# Mutations in a minibinder against DNA-binding protein G5P

The target was the DNA-binding protein G5P, or possibly one domain of it. Its binding site was a largely hydrophobic surface of strands and loops, bordered by basic residues.

Target sequence: MLIFEIFQDEIDCELRVIKGKDTKPDRQVFDQKVYLKKGRQLIQLTLTHNSHLEAYQAGLYTIHEDSFEVENYYGRGQLKFNPYQFKLLPLAKDQSKQQ

Starting 82-residue minibinder: GEEDEFDADDDEELEKAVRKLNKFAAAFQEKVEDSGLSKEEIEKLAERYLKEFRKEVKDYDGDAQRIAIQMFIIFLLMVLSQ

Here is the predicted structure of the unmutated complex.
């Protein structure tokens, strides 16, 4: 199971301006750092949001099922990623938190 | 609800990149499933496919390129973790 982590001290997004071409206005996007865990290594990835309100909170995540589909092709499943639906799902916390 | 379609033009490159991703992913899955490769052989194959995929999307817009490469890395790690 792939596990992604967003650290509390890195929840703020980095604003980036994408210049509009011709008659299109400039756009603002918000980059958020997320870390994919591979054993003891962390692989830094970037999630790009259209609003800082879309940013994930700190915590552990897995990939959301809606990020991909399995298509049946002659009895064989093929994994297919959806370009508009890459999403993270919080890992369920079934234990009480220590405070 | 605001399903803003302003992404349509910018998403064209992303859609192209993800279509290539899906073709690479399908080819990789087929090779792994048909071949009986060891885990080490699958890892080497994954490295080759990633290298070729990076070349395939090198000319795309930076966001489309980065997102597609990140998704392909995630896919490869999902396969390798099985």
């Amino acid at each position: 199971m792939l596990i992604f982590e967003i650290f509390q001290d890195e929840i703020d997004c980095e604003l980036r301006v994408i210049k509009g071409k011709d008659t299109k206005p400039d756009r603002q996007v918000f980059d958020q750092k997320v870390y994919l865990k591979k054993g003891r290594q962390l692989i830094q990835l970037t999630l790009t949001h259209n609003s800082h309100l879309e940013a994930y909170q700190a915590g552990l995540y897995t990939i959301h099922e809606d990020s991909f589909e399995v298509e049946n092709y002659y009895g064989r499943g093929q994994l297919k990623f959806n370009p508009y639906q890459f999403k993270l799902l919080p890992l369920a916390k079934d234990q009480s938190k220590q405070q | 609800g605001e399903e803003d379609e302003f992404d349509a033009d910018d998403d064209e490159e992303l859609e192209k990149a993800v279509r290539k991703l899906n073709k690479f992913a399908a080819a990789f899955q087929e090779k792994v499933e048909d071949s009986g490769l060891s885990k080490e052989e699958i890892e080497k194959l994954a490295e080759r496919y990633l290298k070729e995929f990076r070349k395939e999307v090198k000319d795309y817009d930076g966001d489309a390129q980065r997102i597609a490469i990140q998704m392909f890395i995630i896919f490869l790690l999902m396969v390798l973790s099985q």

Binder helix 3 initially lay against target L2, F4, L45, F81 and F86, while helix 1 ran along target L79 to Y84. All structures and mutation effects were computed, not measured. Each trial was compared with the parent sequence, meaning the best design up to that point, and only improvements were carried forward.

## Trial 1: Q29M+E30R+R54E

Q29M+E30R+R54E was predicted to be neutral. In helix 1, M29 lost a hydrogen bond to the target L79 backbone, and R30 put a like charge beside target R76 in place of a salt bridge. Position 54 made no lasting contact. Both polar interactions appeared dispensable.

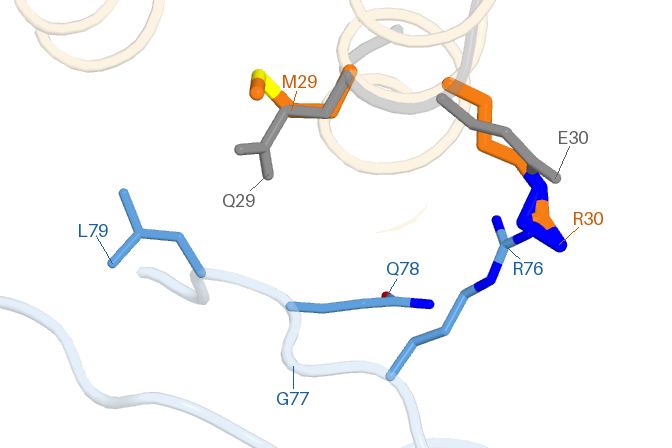
Q29M and E30R near target R76 and L79, with old side chains gray, new ones orange and target residues blue. Here and below, any dashes link polar atoms that lie close in one sampled model; the text follows the consensus of the predictions, so the two can differ.

## Trial 2: F75I

F75I was computed to be neutral. The helix 3 phenylalanine had touched target L79 and F81, whereas isoleucine reached only F81. A smaller hydrophobic group apparently sufficed.

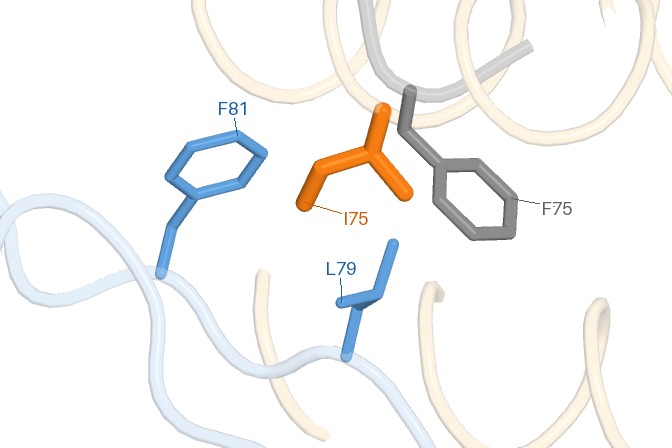
F75I beside target L79 and F81.

## Trial 3: F6P+E30N

F6P+E30N was expected to leave affinity about unchanged. Loop residue F6 had rested against target R27, while proline only grazed target K21. N30 gave up the salt bridge to target R76.

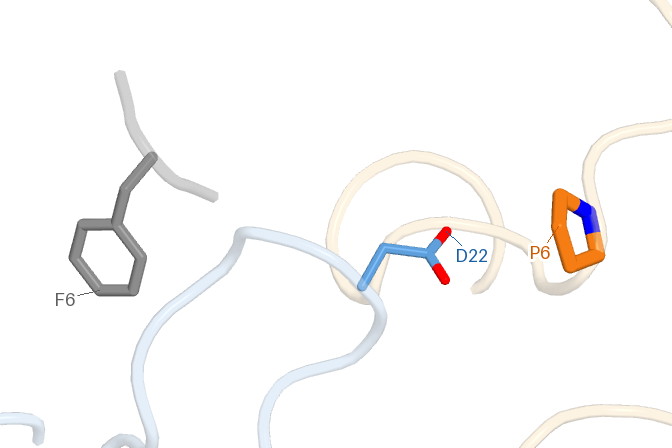
F6P near target D22, with the old binder overlaid on the new pose.

## Trial 4: E2G+D7G+A8M

E2G+D7G+A8M was predicted to be beneficial and entered the parent sequence. Unlike alanine, M8 reached target I18 and R27. Position 2 remained free, and position 7 still only brushed target R27. The longer nonpolar side chain may have helped, but its effect was not separated from the removal of two acids.

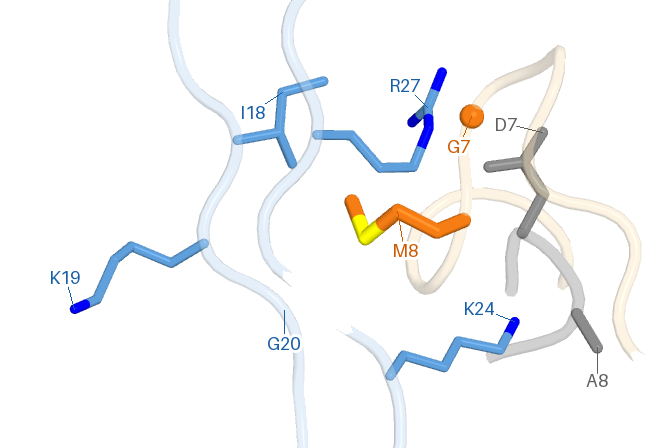
A8M and D7G near target I18 and R27, with the old binder overlaid on the new pose.

## Trial 5: F6E+Q70T+I74M

F6E+Q70T+I74M was computed to be strongly unfavorable, and the complex could not be modelled reliably. In the parent sequence, F6 had no stable partner, Q70 hydrogen-bonded to the target T46 backbone, and I74 sat among target F4, L45, F81 and F86. Threonine may have been too short for that bond, or methionine a poor fit for the pocket.

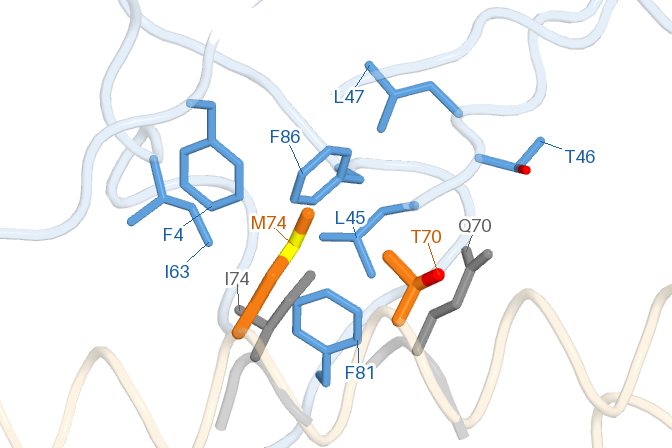
I74M and Q70T with target F4, L45, T46 and F86.

## Trial 6: G7F+I67M+I74T

G7F+I67M+I74T was predicted to be deleterious, with the binder's placement left uncertain. G7 and I67 had made only glancing contacts. A polar threonine in the hydrophobic pocket that held I74 was therefore a plausible, though unisolated, cause.

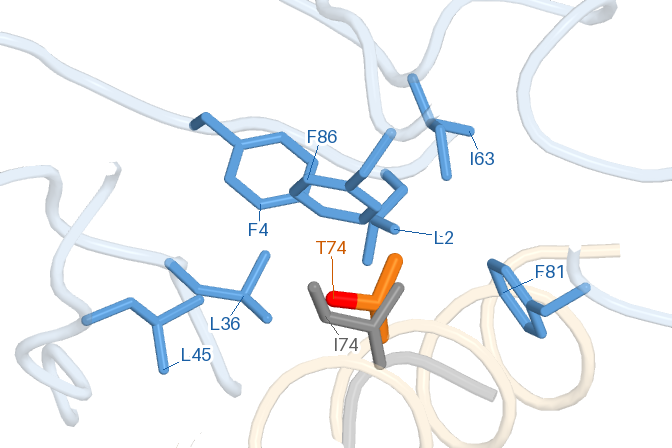
I74T among target F4, L45, F81 and F86.

## Trial 7: D11I+D34T+D63Q

D11I+D34T+D63Q was expected to reduce affinity sharply and gave no dependable binding geometry. D11 had only skimmed target Y84, but D34 and D63 had formed salt bridges with target R76 and R16, respectively. Neutralizing them may have weakened attraction to the site's basic rim.

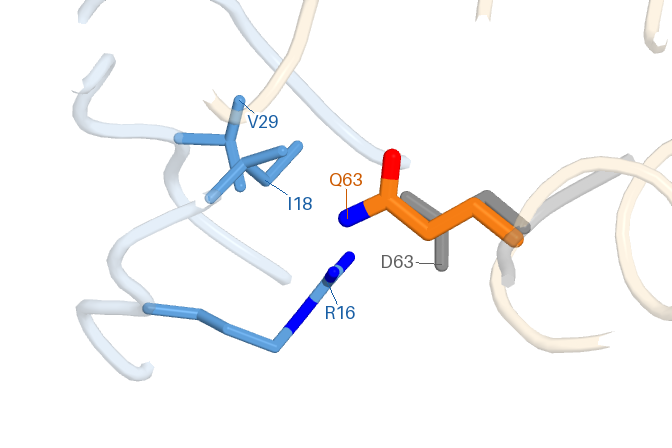
D63Q near target R16, with the variant overlaid on the earlier pose.

## Trial 8: D9I+L77V

D9I+L77V was computed to be favorable, and both mutations were kept. Position 9 lost a marginal contact with target K24. V77 preserved leucine's contacts with target L2, L36 and K38, and binder I73 newly met target I43. The shorter valine may have let helix 3 settle better, although neither mutation was tested alone.

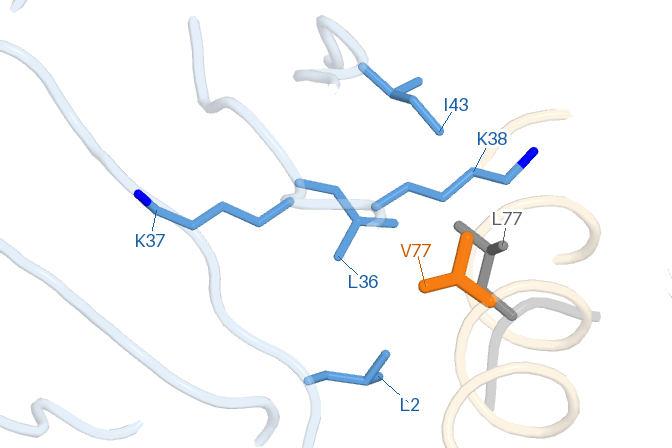
L77V against target L2, L36 and K38.

## Trial 9: F6P

F6P alone was predicted to be strongly beneficial and joined the parent sequence. Position 6 merely exchanged a faint contact with target R27 for one with target N50. In helix 1, however, E15 gained packing against target P83, and V18 and N22 against target F81, while a few other contacts lapsed.

Proline restricts the backbone and may have organized the loop. Its neutral showing in trial 3 suggests that the benefit depended on the intervening mutations or had been masked by E30N.

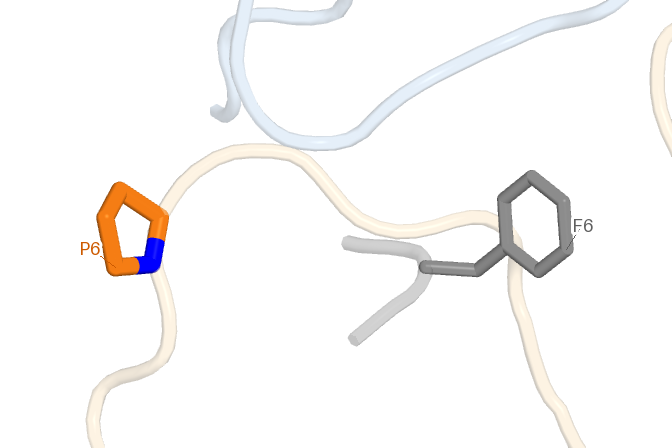
F6P with the old binder overlaid on the new pose and no target residue near enough to draw.

## Trial 10: E3F+M71L

E3F+M71L was computed to be highly unfavorable. F3 reached target F86, whereas glutamate had been unengaged. L71 retained target F81 and F86 but traded Y84 for P83. The helix 1 contacts gained with F6P disappeared, perhaps outweighing the new packing.

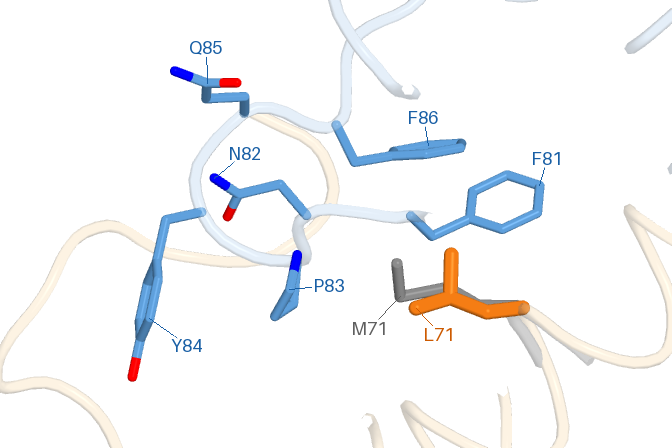
M71L beside target F81, P83, Y84 and F86.

## Trial 11: I9E+N22H

I9E+N22H was expected to reduce affinity greatly. H22 kept asparagine's contacts with target K80 and F81, including the backbone hydrogen bond. I9, which by now lay against target T48, became a glutamate touching target K24, and the binder shifted. Loss of a nonpolar loop anchor may have contributed, as may the bulkier histidine.

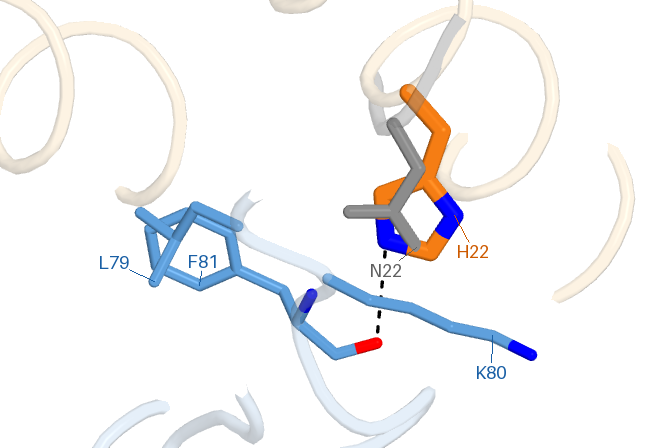
N22H beside target K80 and F81.

## Trial 12: M8T+R66A

M8T+R66A was predicted to be severely deleterious. M8 had formed backbone hydrogen bonds with target R27 and N50, but T8 scarcely reached the former. A66 lost arginine's packing against target T46 and hydrogen bond to target T48. These losses apparently outweighed any relief of repulsion from target R16.

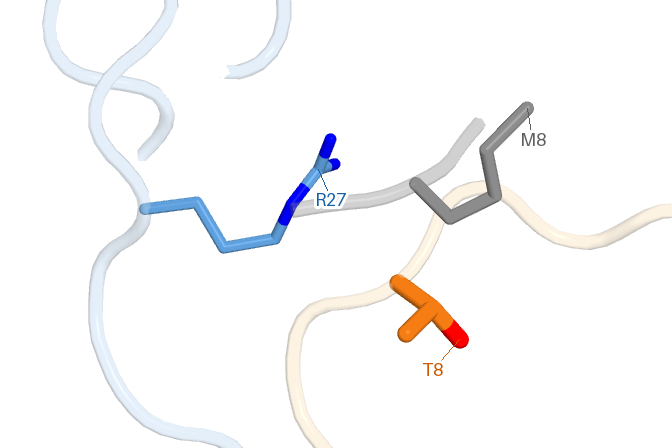
M8T near target R27, with the old binder overlaid on the new pose.

## Trial 13: E3F

On its own, E3F was computed to be unfavorable. The previously free position now contacted target T46, L47 and F86, but helix 1 again lost packing against target F81 and P83. An aromatic residue in the tail may have encouraged a poorer overall arrangement.

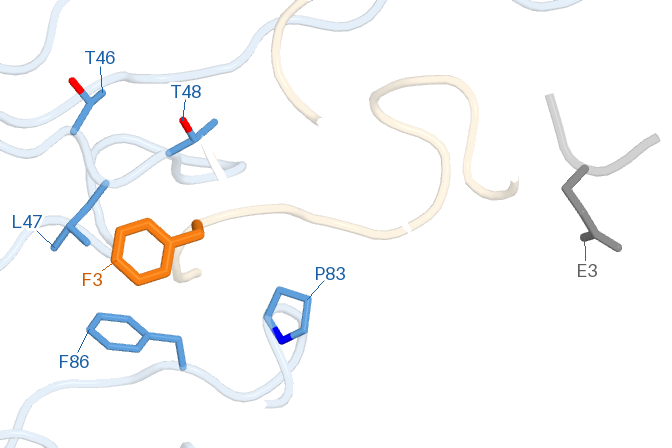
E3F near target T46, L47 and F86, with the old binder overlaid on the new pose.

## Trial 14: E5P

E5P was predicted to be neutral and was not retained. Neither residue engaged the target consistently, so the charge and flexibility here seemed to matter little.

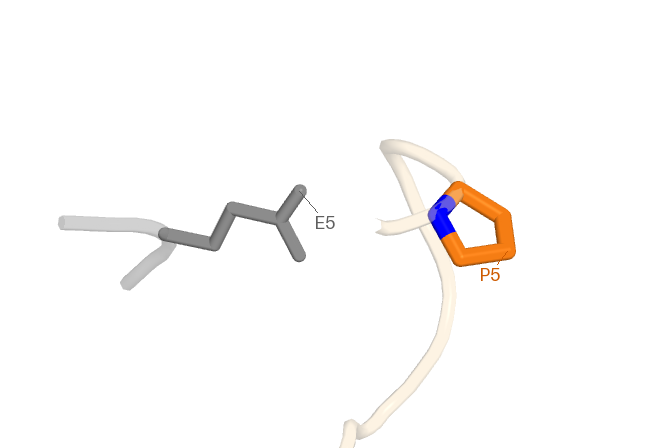
E5P with the old binder overlaid on the new pose and no target residue within drawing range.

## Trial 15: I74V

I74V was expected to reduce affinity substantially. Valine still touched target F4 and F86 but no longer reached L45, and helix 1 lost contacts with target F81 and P83. Removing a single carbon probably left the pocket underfilled.

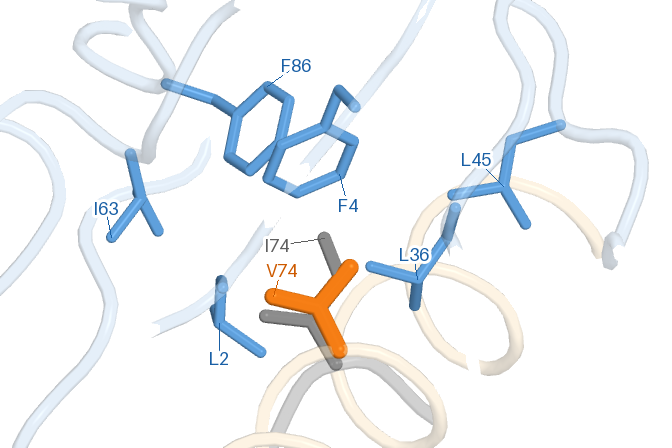
I74V among target F4, L45 and F86.

## Trial 16: E3F+I9E

E3F+I9E was predicted to be deleterious. F3 found new partners in target P83 and F86, while E9 lost isoleucine's contact with target T48. The binder moved and shed helix 1 packing, for which the tail's contacts apparently did not compensate.

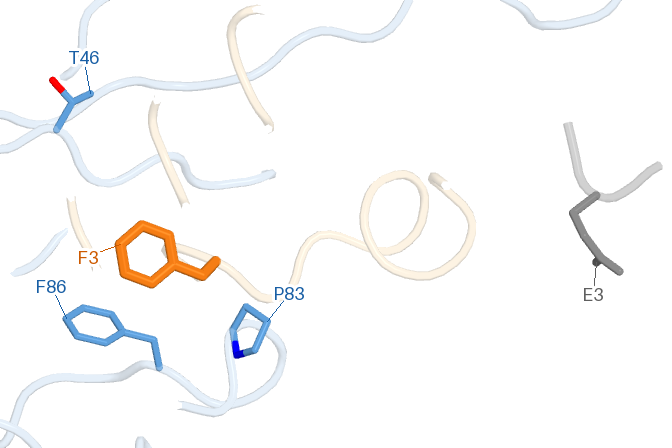
E3F near target P83 and F86, with the old binder overlaid on the new pose.

## Trial 17: E3F+V18M+I74V

E3F+V18M+I74V was computed to be very unfavorable. In a displaced pose, F3 found no lasting partner, M18 kept target P83 but lost F81, and V74 held only target F4. Since I74V alone had carried a large predicted penalty, the role of V18M remained unclear.

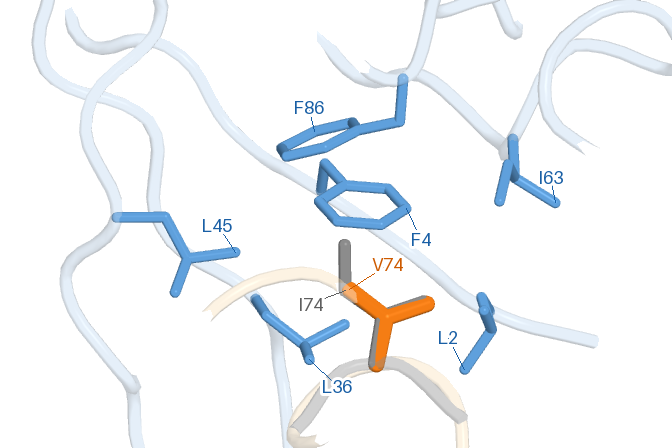
I74V with target F4, L36, L45 and F86.

## Trial 18: I9E+I67T

I9E+I67T was predicted to be strongly deleterious. The isoleucines had contacted target T48 and Q85, respectively. Neither polar replacement held a contact and the binder shifted, suggesting that nonpolar packing at the periphery had helped position it.

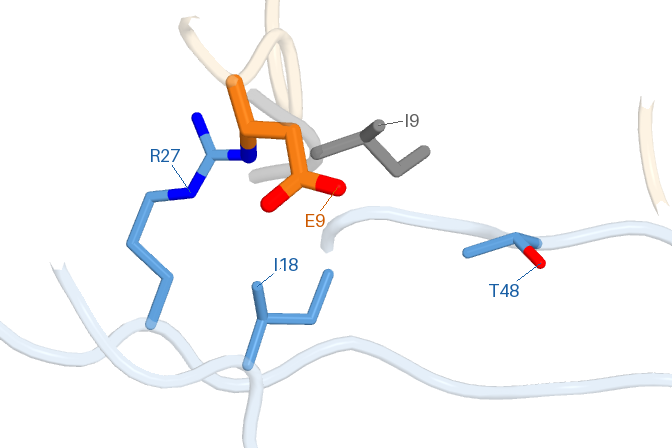
I9E near target I18, R27 and T48.

## The resulting design

The best design came from trial 9 and carried E2G+F6P+D7G+A8M+D9I+L77V. Together, these mutations were expected to enhance affinity greatly over the start.

Final sequence: GGEDEPGMIDDEELEKAVRKLNKFAAAFQEKVEDSGLSKEEIEKLAERYLKEFRKEVKDYDGDAQRIAIQMFIIFLVMVLSQ

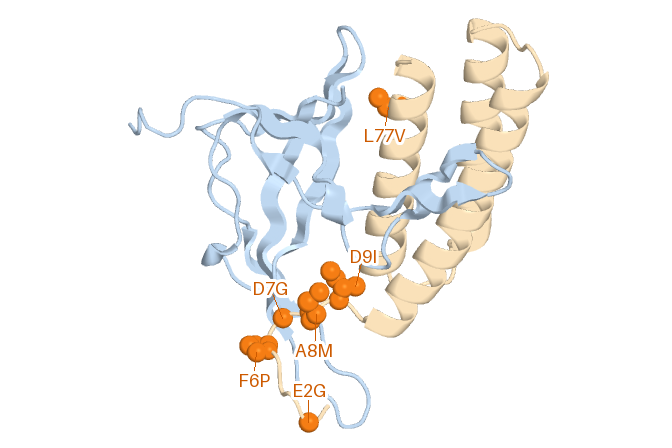
The final complex, with the target pale blue, the binder pale orange and mutated side chains as orange spheres.

## What the target wants from a binder

The predictions favored a hydrophobic helix 3 face, most clearly isoleucine at 74 against target F4, L45 and F86. Binder M71, I73, V77 and M78 surrounded it, and position 75 accepted phenylalanine or isoleucine. Helix 1 did best with E15, V18 and N22 seated on target F81 and P83. The preferred loop had proline at 6 and nonpolar residues at 8 and 9.

Combined mutations also pointed, less directly, to keeping an acid at binder position 63 opposite target R16, a hydrophobic residue at 67, and long hydrogen-bonding side chains at 66 and 70 for target T48 and T46. The predictions argued against shortening binder residue 74 or placing phenylalanine at 3, and every combination with glutamate at 9 fared worse.